# Fitting an antibody to an mRNA interferase

An arginine juts from a strand at one edge of this site, offering a positive charge and a long stalk to lean against. Nearby lie a glycine-containing loop and a helix with acidic side chains. The target is an mRNA interferase from the Parcubacteria group, and the binder is an antibody Fv.

Target: MRTSRIPSRGDIVRVTFHPTRGHEQTGMRPAVVVSHKEFNEKCGLAIVVPITSKIKGYSNEVTIASKHVRGVALTAHVRSIDWKDRQVVFVGECPLPALRSIQEMLVSYIESEV

Starting design: VH: DVQLQESGPSLVKPSQTLSLTCSVTGDSIYGGLWSWIRKFPGNRLEYMGYVVLEGNAFYNPSLKSRISITRDTSKNQYYLDLNSVTTEDTATYYCANLLQGYWGQGTLVTVSA VL: DIVLTQSPATLSVTPGNSVSLSCRASQSISIFLHWYQQKSHESPRLLIKYIRRLESGIPSRFRGRGRGTRFRLSINSVETEDFGMYFCQQHDGSQITFGGGTKLEIK

Backbone model:
């Protein structure tokens, strides 16, 4: 299972977004890493988009279909995580078309009109 | 190179079910938004619905009572069934993946007695 | 339902001139507006995603603008290959609709 891999752009990982209380389990959920490996290594961070199996057909959803993860990336829920303080488990790679769609949507949320 | 191809009857009688197949090559239908769109005489486009991962389908509310979109990932095909057609369902039917810009050539379906 | 209203229905232009096509949404659709071109006897072609992002291979004379409920597609210096139908399309939430289209024709 492992945890010393530097999160790299395009990785699908499982990671905890919130601390788990007591004996309740897993807070580990799948996510797509969208920030470059070099940034992640240097800063101790990773910018990620969570994946959910609850598919609502919303425009902010990007379908992820891989051997290891099936669902939608919730692009509106992009966030930064501290991967050195968390267990981050590599699961597989995001399909390139899906990764491109995620990037296009994130850029469109923030790019200037001009 | 991604290609989409519609297949099915070109003539359907009123009250019957219109059934079309979209065959996809060059990419897997496992992910993405796989849609059916139709173009009426007079150049009006109508979005009919789409199917996503797990077979979830989302439909135009005006068609919801008589439309079904399904898929078979082992054949890399997805399907349109439109029940209880009338002459007003005469249109060119396209399968498409809208945001990736992939469209089939379209197939004209005429509903006539 | 979200209604997209395109205007004008028909626009006549001499090649070399510039035009602007309008698309108005019945409610805000955020950034989820896209533009398609359809020439006679061809399938629709995606031109622009997310208001202003030009698709690969689309000439830079095409430009999208707008926000909220009011959107425009501009074609700078129209070429003969640009004549045909233009549709706006939205996907806000789970709804997808197309506008009624604008026919761009030679004057």
């Amino acid at each position: 299972m492992r945890t010393s891999r530097i999160p790299s752009r395009g990785d699908i990982v499982r990671v905890t977004f919130h601390p788990t209380r007591g004996h309740e389990q897993t807070g580990m959920r799948p996510a797509v890493v969208v920030s470059h490996k070099e940034f992640n290594e240097k800063c101790g961070l990773a910018i990620v988009v969570p994946i959910t199996s609850k598919i609502k057909g919303y425009s902010n959803e990007v379908t992820i279909a891989s051997k290891h993860v099936r669902g939608v990336a919730l692009t509106a829920h992009v966030r930064s995580i501290d991967w050195k303080d968390r267990q981050v488990v590599f699961v597989g790679e995001c399909p390139l078309p899906a990764l491109r769609s995620i990037q296009e949507m994130l850029v469109s949320y923030i790019e200037s009109e001009v | 190179d991604v290609q989409l191809q519609e297949s099915g009857p070109s003539l359907v009688k009123p009250s019957q079910t219109l059934s079309l197949t979209c065959s996809v090559t060059g990419d897997s239908i496992y992910g993405g938004l796989w849609s059916w769109i139709r173009k009426f005489p007079g150049n009006r486009l109508e979005y009919m619905g789409y199917v996503v991962l797990e077979g979830n389908a989302f439909y135009n509310p005006s068609l919801k009572s008589r439309i079904s979109i399904t898929r078979d990932t082992s054949k890399n095909q997805y399907y349109l069934d439109l029940n209880s057609v009338t002459t007003e369902d005469t249109a060119t039917y396209y399968c498409a993946n809208l945001l990736q810009g992939y469209w089939g050539q379209g197939t004209l379906v005429t509903v006539s007695a | 339902d979200i209604v997209l209203t395109q205007s004008p229905a028909t626009l006549s232009v001499t090649p070399g001139n510039s035009v602007s096509l309008s698309c108005r949404a019945s409610q805000s659709i955020s950034i989820f507006l896209h533009w398609y071109q359809q020439k006679s006897h061809e399938s629709p072609r995606l031109l622009i995603k997310y208001i202003r992002r030009l698709e690969s291979g689309i000439p830079s004379r095409f430009r999208g603008r707008g926000r909220g409920t009011r959107f425009r597609l501009s074609i700078n210096s129209v070429e003969t290959e640009d004549f045909g139908m233009y549709f706006c399309q939205q996907h806000d939430g789970s709804q997808i609709t197309f506008g009624g289209g604008t026919k761009l024709e030679i004057k």

All structures and binding outcomes here are computed, not measured. Numbering is sequential along each chain. Antibody residues are marked heavy or light, and the rest belong to the target. Each mutant is compared with the reference, the best design so far.

## Mutant 1

Heavy Y50D/E54H with light Y50I is predicted to bind far more weakly. In the reference, heavy Y50 hydrogen-bonds to the G57 backbone, heavy E54 forms a salt bridge with R70, and light Y50 rests on helix residues M105 and S108. The mutant has no reliable pose, so blame cannot be divided.

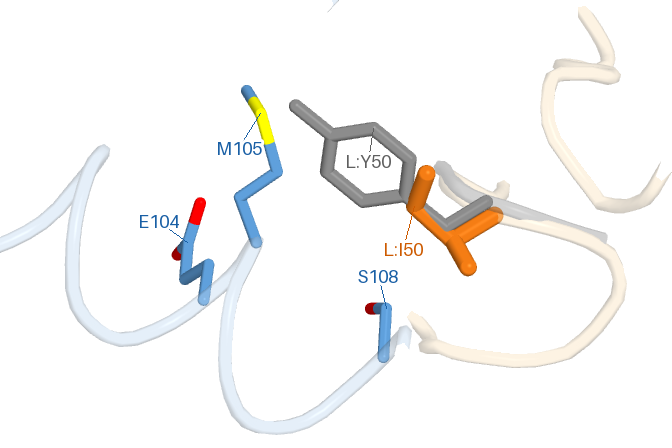
Light Y50I overlaid on the reference pose near E104, M105 and S108, with the old side chain gray, the new one orange and target residues blue. Throughout, dashed lines are the polar contacts of just the one model drawn; the discussion ignores those that don't recur across predictions.

## Mutant 2

Heavy Y50K/F58W with light S94F leaves predicted binding about level. Heavy K50 preserves the bond to G57, which a short aspartate might not reach. Heavy W58 gives up the phenylalanine's hold on loop residues I55, K56 and G57, while light F94 spreads from Y58 onto K56 and G57, perhaps compensating.

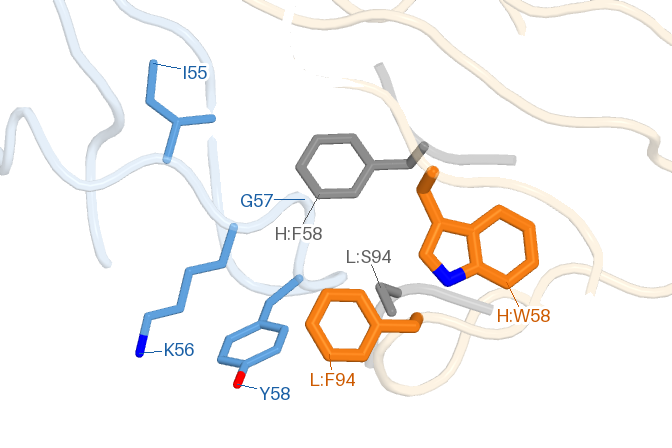
Light S94F and heavy F58W beside I55, K56, G57 and Y58.

## Mutant 3

With heavy Y30W/N56D and light R53E, the modelled interaction gets much weaker. Heavy Y30 had leaned on A65 and R70, and heavy N56 had grazed I55. Light R53 had paired with E111 beside E104, so a glutamate there plausibly meets repulsion, though no dependable pose confirms it.

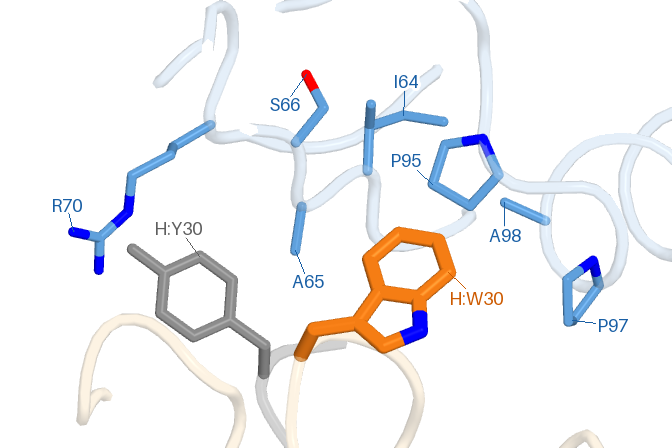
Heavy Y30W overlaid on the reference pose near A65 and R70.

## Mutant 4

Heavy L53Q with light D92P underperforms badly in silico. The leucine in heavy CDR2 covers I55, T63, A65, R70 and G71, a patch that may suit polar glutamine poorly. Light D92 only brushes S59, but proline could distort its loop. The mutant's placement is too uncertain to tell.

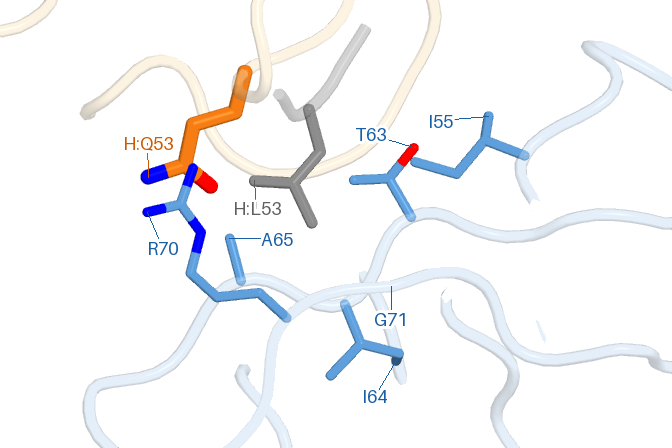
Heavy L53Q overlaid on the reference pose among I55, T63, A65, R70 and G71.

## Mutant 5

Heavy F58W with light G93Y/S94W is expected to bind about as well as the reference. Heavy W58 again loses steady contact. Light Y93 keeps the backbone-to-backbone hydrogen bond with S59, and light W94 sits against Y58 as serine did. Extra bulk in light CDR3 brings no evident net benefit.

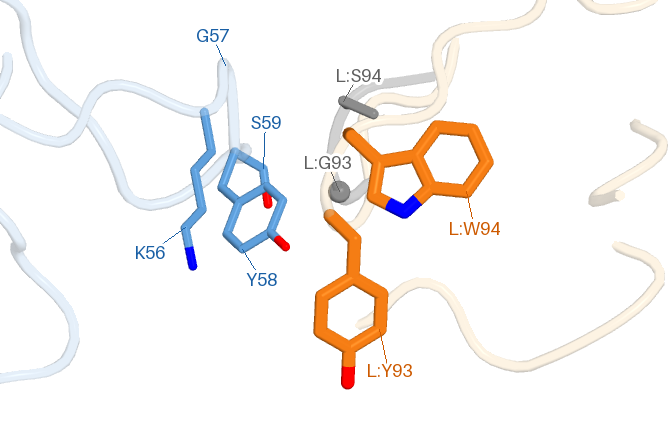
Light G93Y/S94W beside K56, G57, Y58 and S59.

## Mutant 6

Heavy L53A/Q100N with light R52Y makes little difference in silico. Heavy A53 retains only T63, heavy N100 loses a faint touch on P97, and light Y52 still meets E113. Heavy E54 now reaches I55, possibly offsetting the smaller alanine. Broad coverage by heavy 53 appears dispensable.

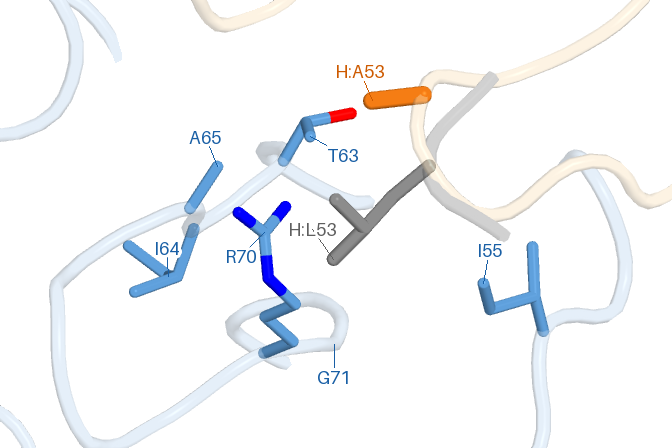
Heavy L53A facing I55, T63, A65, R70 and G71.

## Mutant 7

Heavy G32Y with light K49D is expected to be a far weaker binder. No trustworthy pose emerges, but both replacements are suspect. Tyrosine may not fit where glycine skims T63, and aspartate turns the light K49 salt bridge with E104 into a potential repulsion.

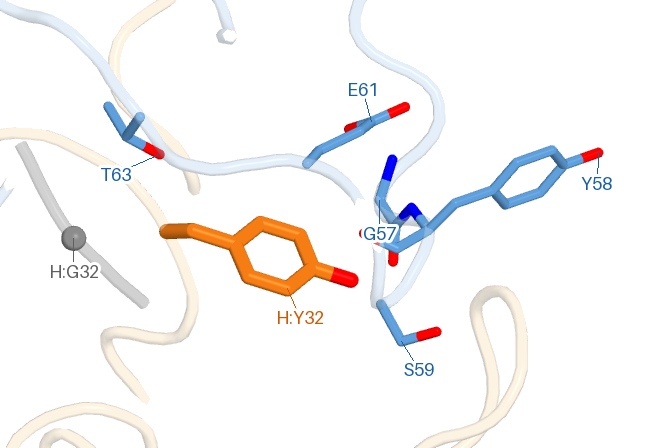
Heavy G32Y overlaid on the reference pose near S59, E61 and T63.

## Mutant 8

The modelled interaction gets weaker with heavy L53Y/F58Q and light S94N. These positions had touched the patch around A65, the loop around K56, and Y58, respectively. Crowding by tyrosine or loss of the phenylalanine ring could matter, but the pose is unsettled.

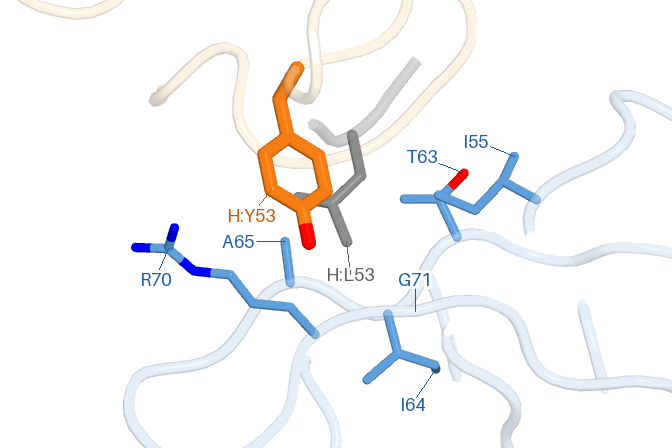
Heavy L53Y near I55, T63, A65, R70 and G71.

## Mutant 9

Heavy L53I with light I31V is predicted to bind more tightly and becomes the reference. Heavy I53 narrows its contacts to A65, while light V31 stays on S108 and Y109. Elsewhere, heavy N56 settles onto I55, light F32 gains N60 and M105, and light E55 is no longer close to like-charged E104. The gain may reflect better overall seating, and neither replacement can claim it alone.

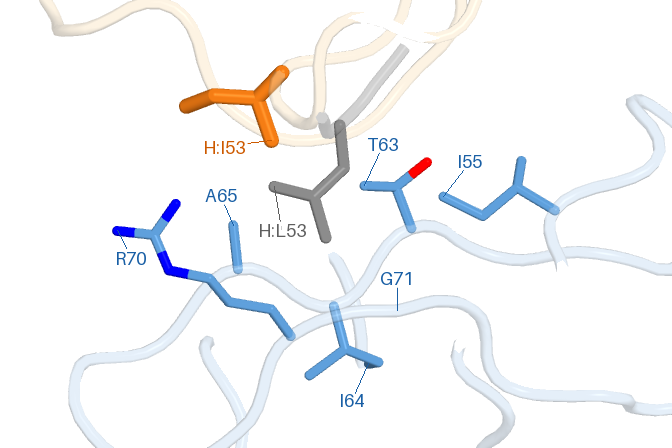
Heavy L53I near I55, T63, A65, R70 and G71.

## Mutant 10

Heavy G32T/F58R with light H91N falls far behind the new reference in silico. Threonine adds bulk beside T63, and arginine brings positive charge toward K56. Light H91 had bonded to the G57 backbone and touched S59, which a shorter asparagine may not manage. Without a credible pose, these remain guesses.

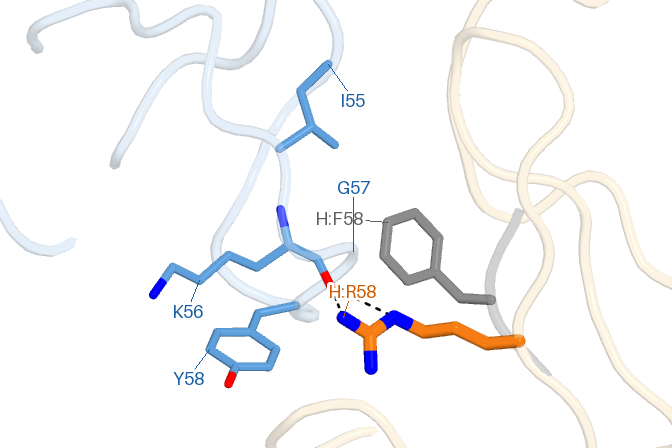
Heavy F58R beside I55, K56, G57 and Y58.

## Mutant 11

Heavy G32L/F58L with light F32M is expected to be a weaker binder. Heavy L32 still only skims T63, and heavy L58 touches just G57. Light M32 keeps S59, M105 and Y109 but loses N60. The flat rings may fill these surfaces better than their aliphatic substitutes.

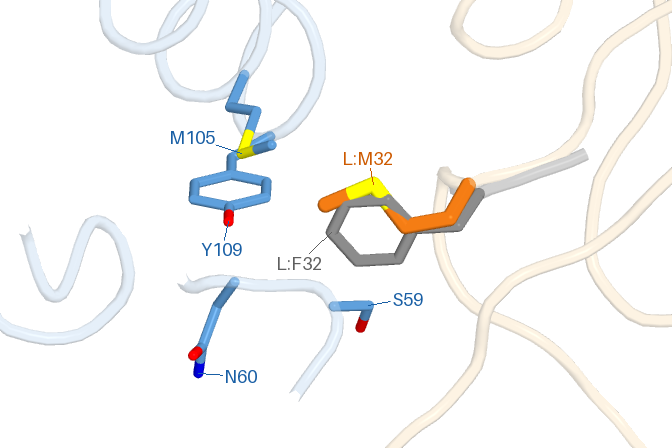
Light F32M among S59, N60, M105 and Y109.

## Mutant 12

Light F32T/H91Q is predicted to bind much more weakly. Light Q91 keeps the histidine's contacts and adds a backbone hydrogen bond to S59. Light T32, however, holds only S59, abandoning N60, M105 and Y109. Losing the ring that spans loop and helix is the likelier cause.

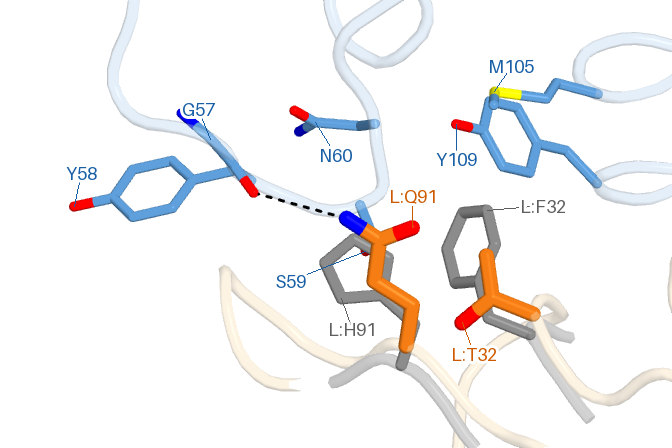
Light F32T/H91Q near G57, S59, N60, M105 and Y109.

## Mutant 13

Heavy E54G/Q100R with light G93A underperforms in silico. Heavy G54 forfeits the R70 salt bridge and contact with I55, while heavy R100 remains marginal at P97. Light A93 keeps its S59 bond and picks up Y58. Heavy Y30 gains a hydrogen bond to R70, apparently too little to replace the charge pair.

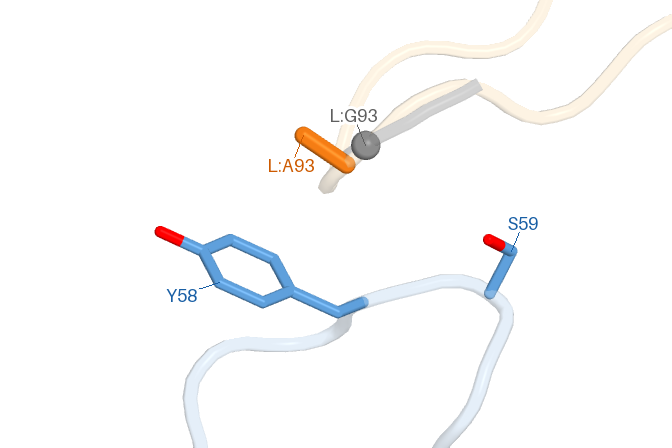
Light G93A beside Y58 and S59.

## Mutant 14

Heavy N56Y/L99R with light S94N outperforms the reference in silico and takes its place. In heavy CDR3, L99 had no steady contact, whereas heavy R99 hydrogen-bonds to the backbone of S59 and E61. Arginine's length and hydrogen donors suit such carbonyls, making it a plausible contributor. Heavy Y56 stays on I55, light N94 shifts from Y58 to G57, and heavy Y30 engages R70, so the credit may be shared.

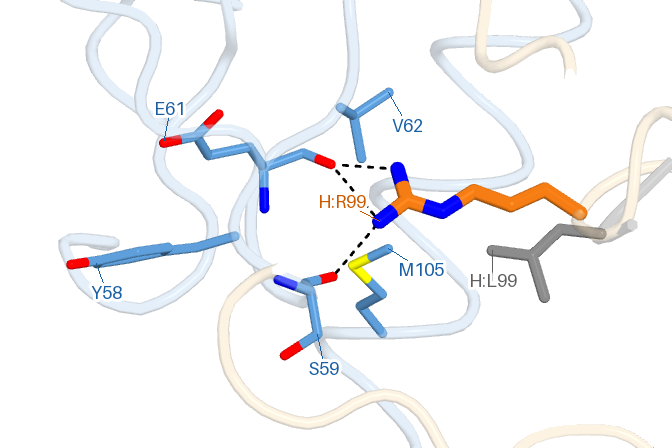
Heavy L99R near Y58, S59, E61, V62 and M105.

## Mutant 15

With heavy Y30D/V52I and light I29V, the modelled interaction gets stronger, and all three are kept. Heavy D30 still touches A65 and turns the hydrogen bond with R70 into a salt bridge. Heavy I52 sits against T63, which valine only brushed. Light 29 has no steady contact either way. Charge pairing and closer packing could both help.

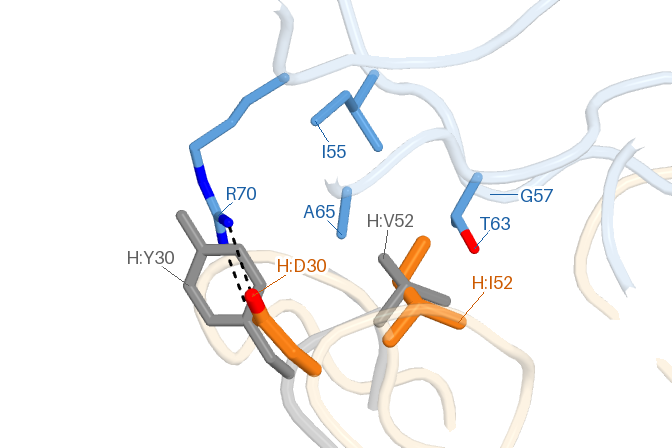
Heavy Y30D/V52I near I55, T63, A65 and R70.

## What this target wants

Mutant 15 is the best design, with a confident modelled interface and much stronger predicted binding than the start. It carries heavy Y30D/V52I/L53I/N56Y/L99R and light I29V/I31V/S94N.

Final design: VH: DVQLQESGPSLVKPSQTLSLTCSVTGDSIDGGLWSWIRKFPGNRLEYMGYVIIEGYAFYNPSLKSRISITRDTSKNQYYLDLNSVTTEDTATYYCANLRQGYWGQGTLVTVSA VL: DIVLTQSPATLSVTPGNSVSLSCRASQSVSVFLHWYQQKSHESPRLLIKYIRRLESGIPSRFRGRGRGTRFRLSINSVETEDFGMYFCQQHDGNQITFGGGTKLEIK

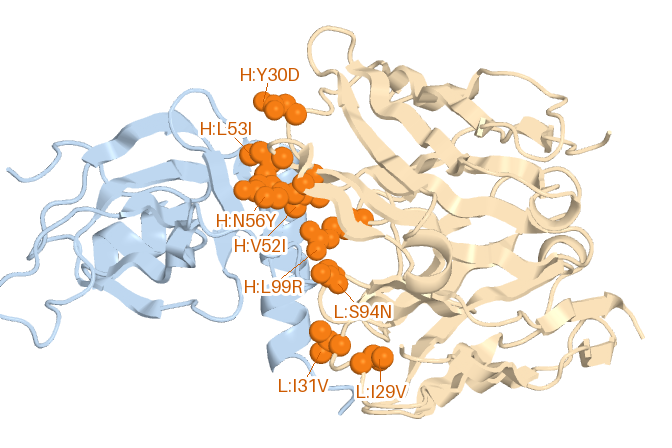
The final complex, with the target pale blue, the binder pale orange and the changed side chains as orange spheres.

Although no replacement was tested alone, the predictions favor a consistent pattern. R70 suits acidic partners at heavy 30 and 54, with compact hydrophobic side chains at heavy 52 and 53 against T63 and A65. The loop from I55 onward suits rings at heavy 56 and 58, and hydrogen bonds from heavy Y50, heavy R99 and the light 93 backbone. Light F32 links that loop to the helix, where light V31 and Y50 supply packing and light K49 pairs with E104.

The predictions argue against acids at light 49 or 53, shrinking light F32, and removing the charge at heavy 54. Heavy 32 is best left as glycine, whose backbone ends up bonded to T63, since every mutant that enlarges it underperforms in silico.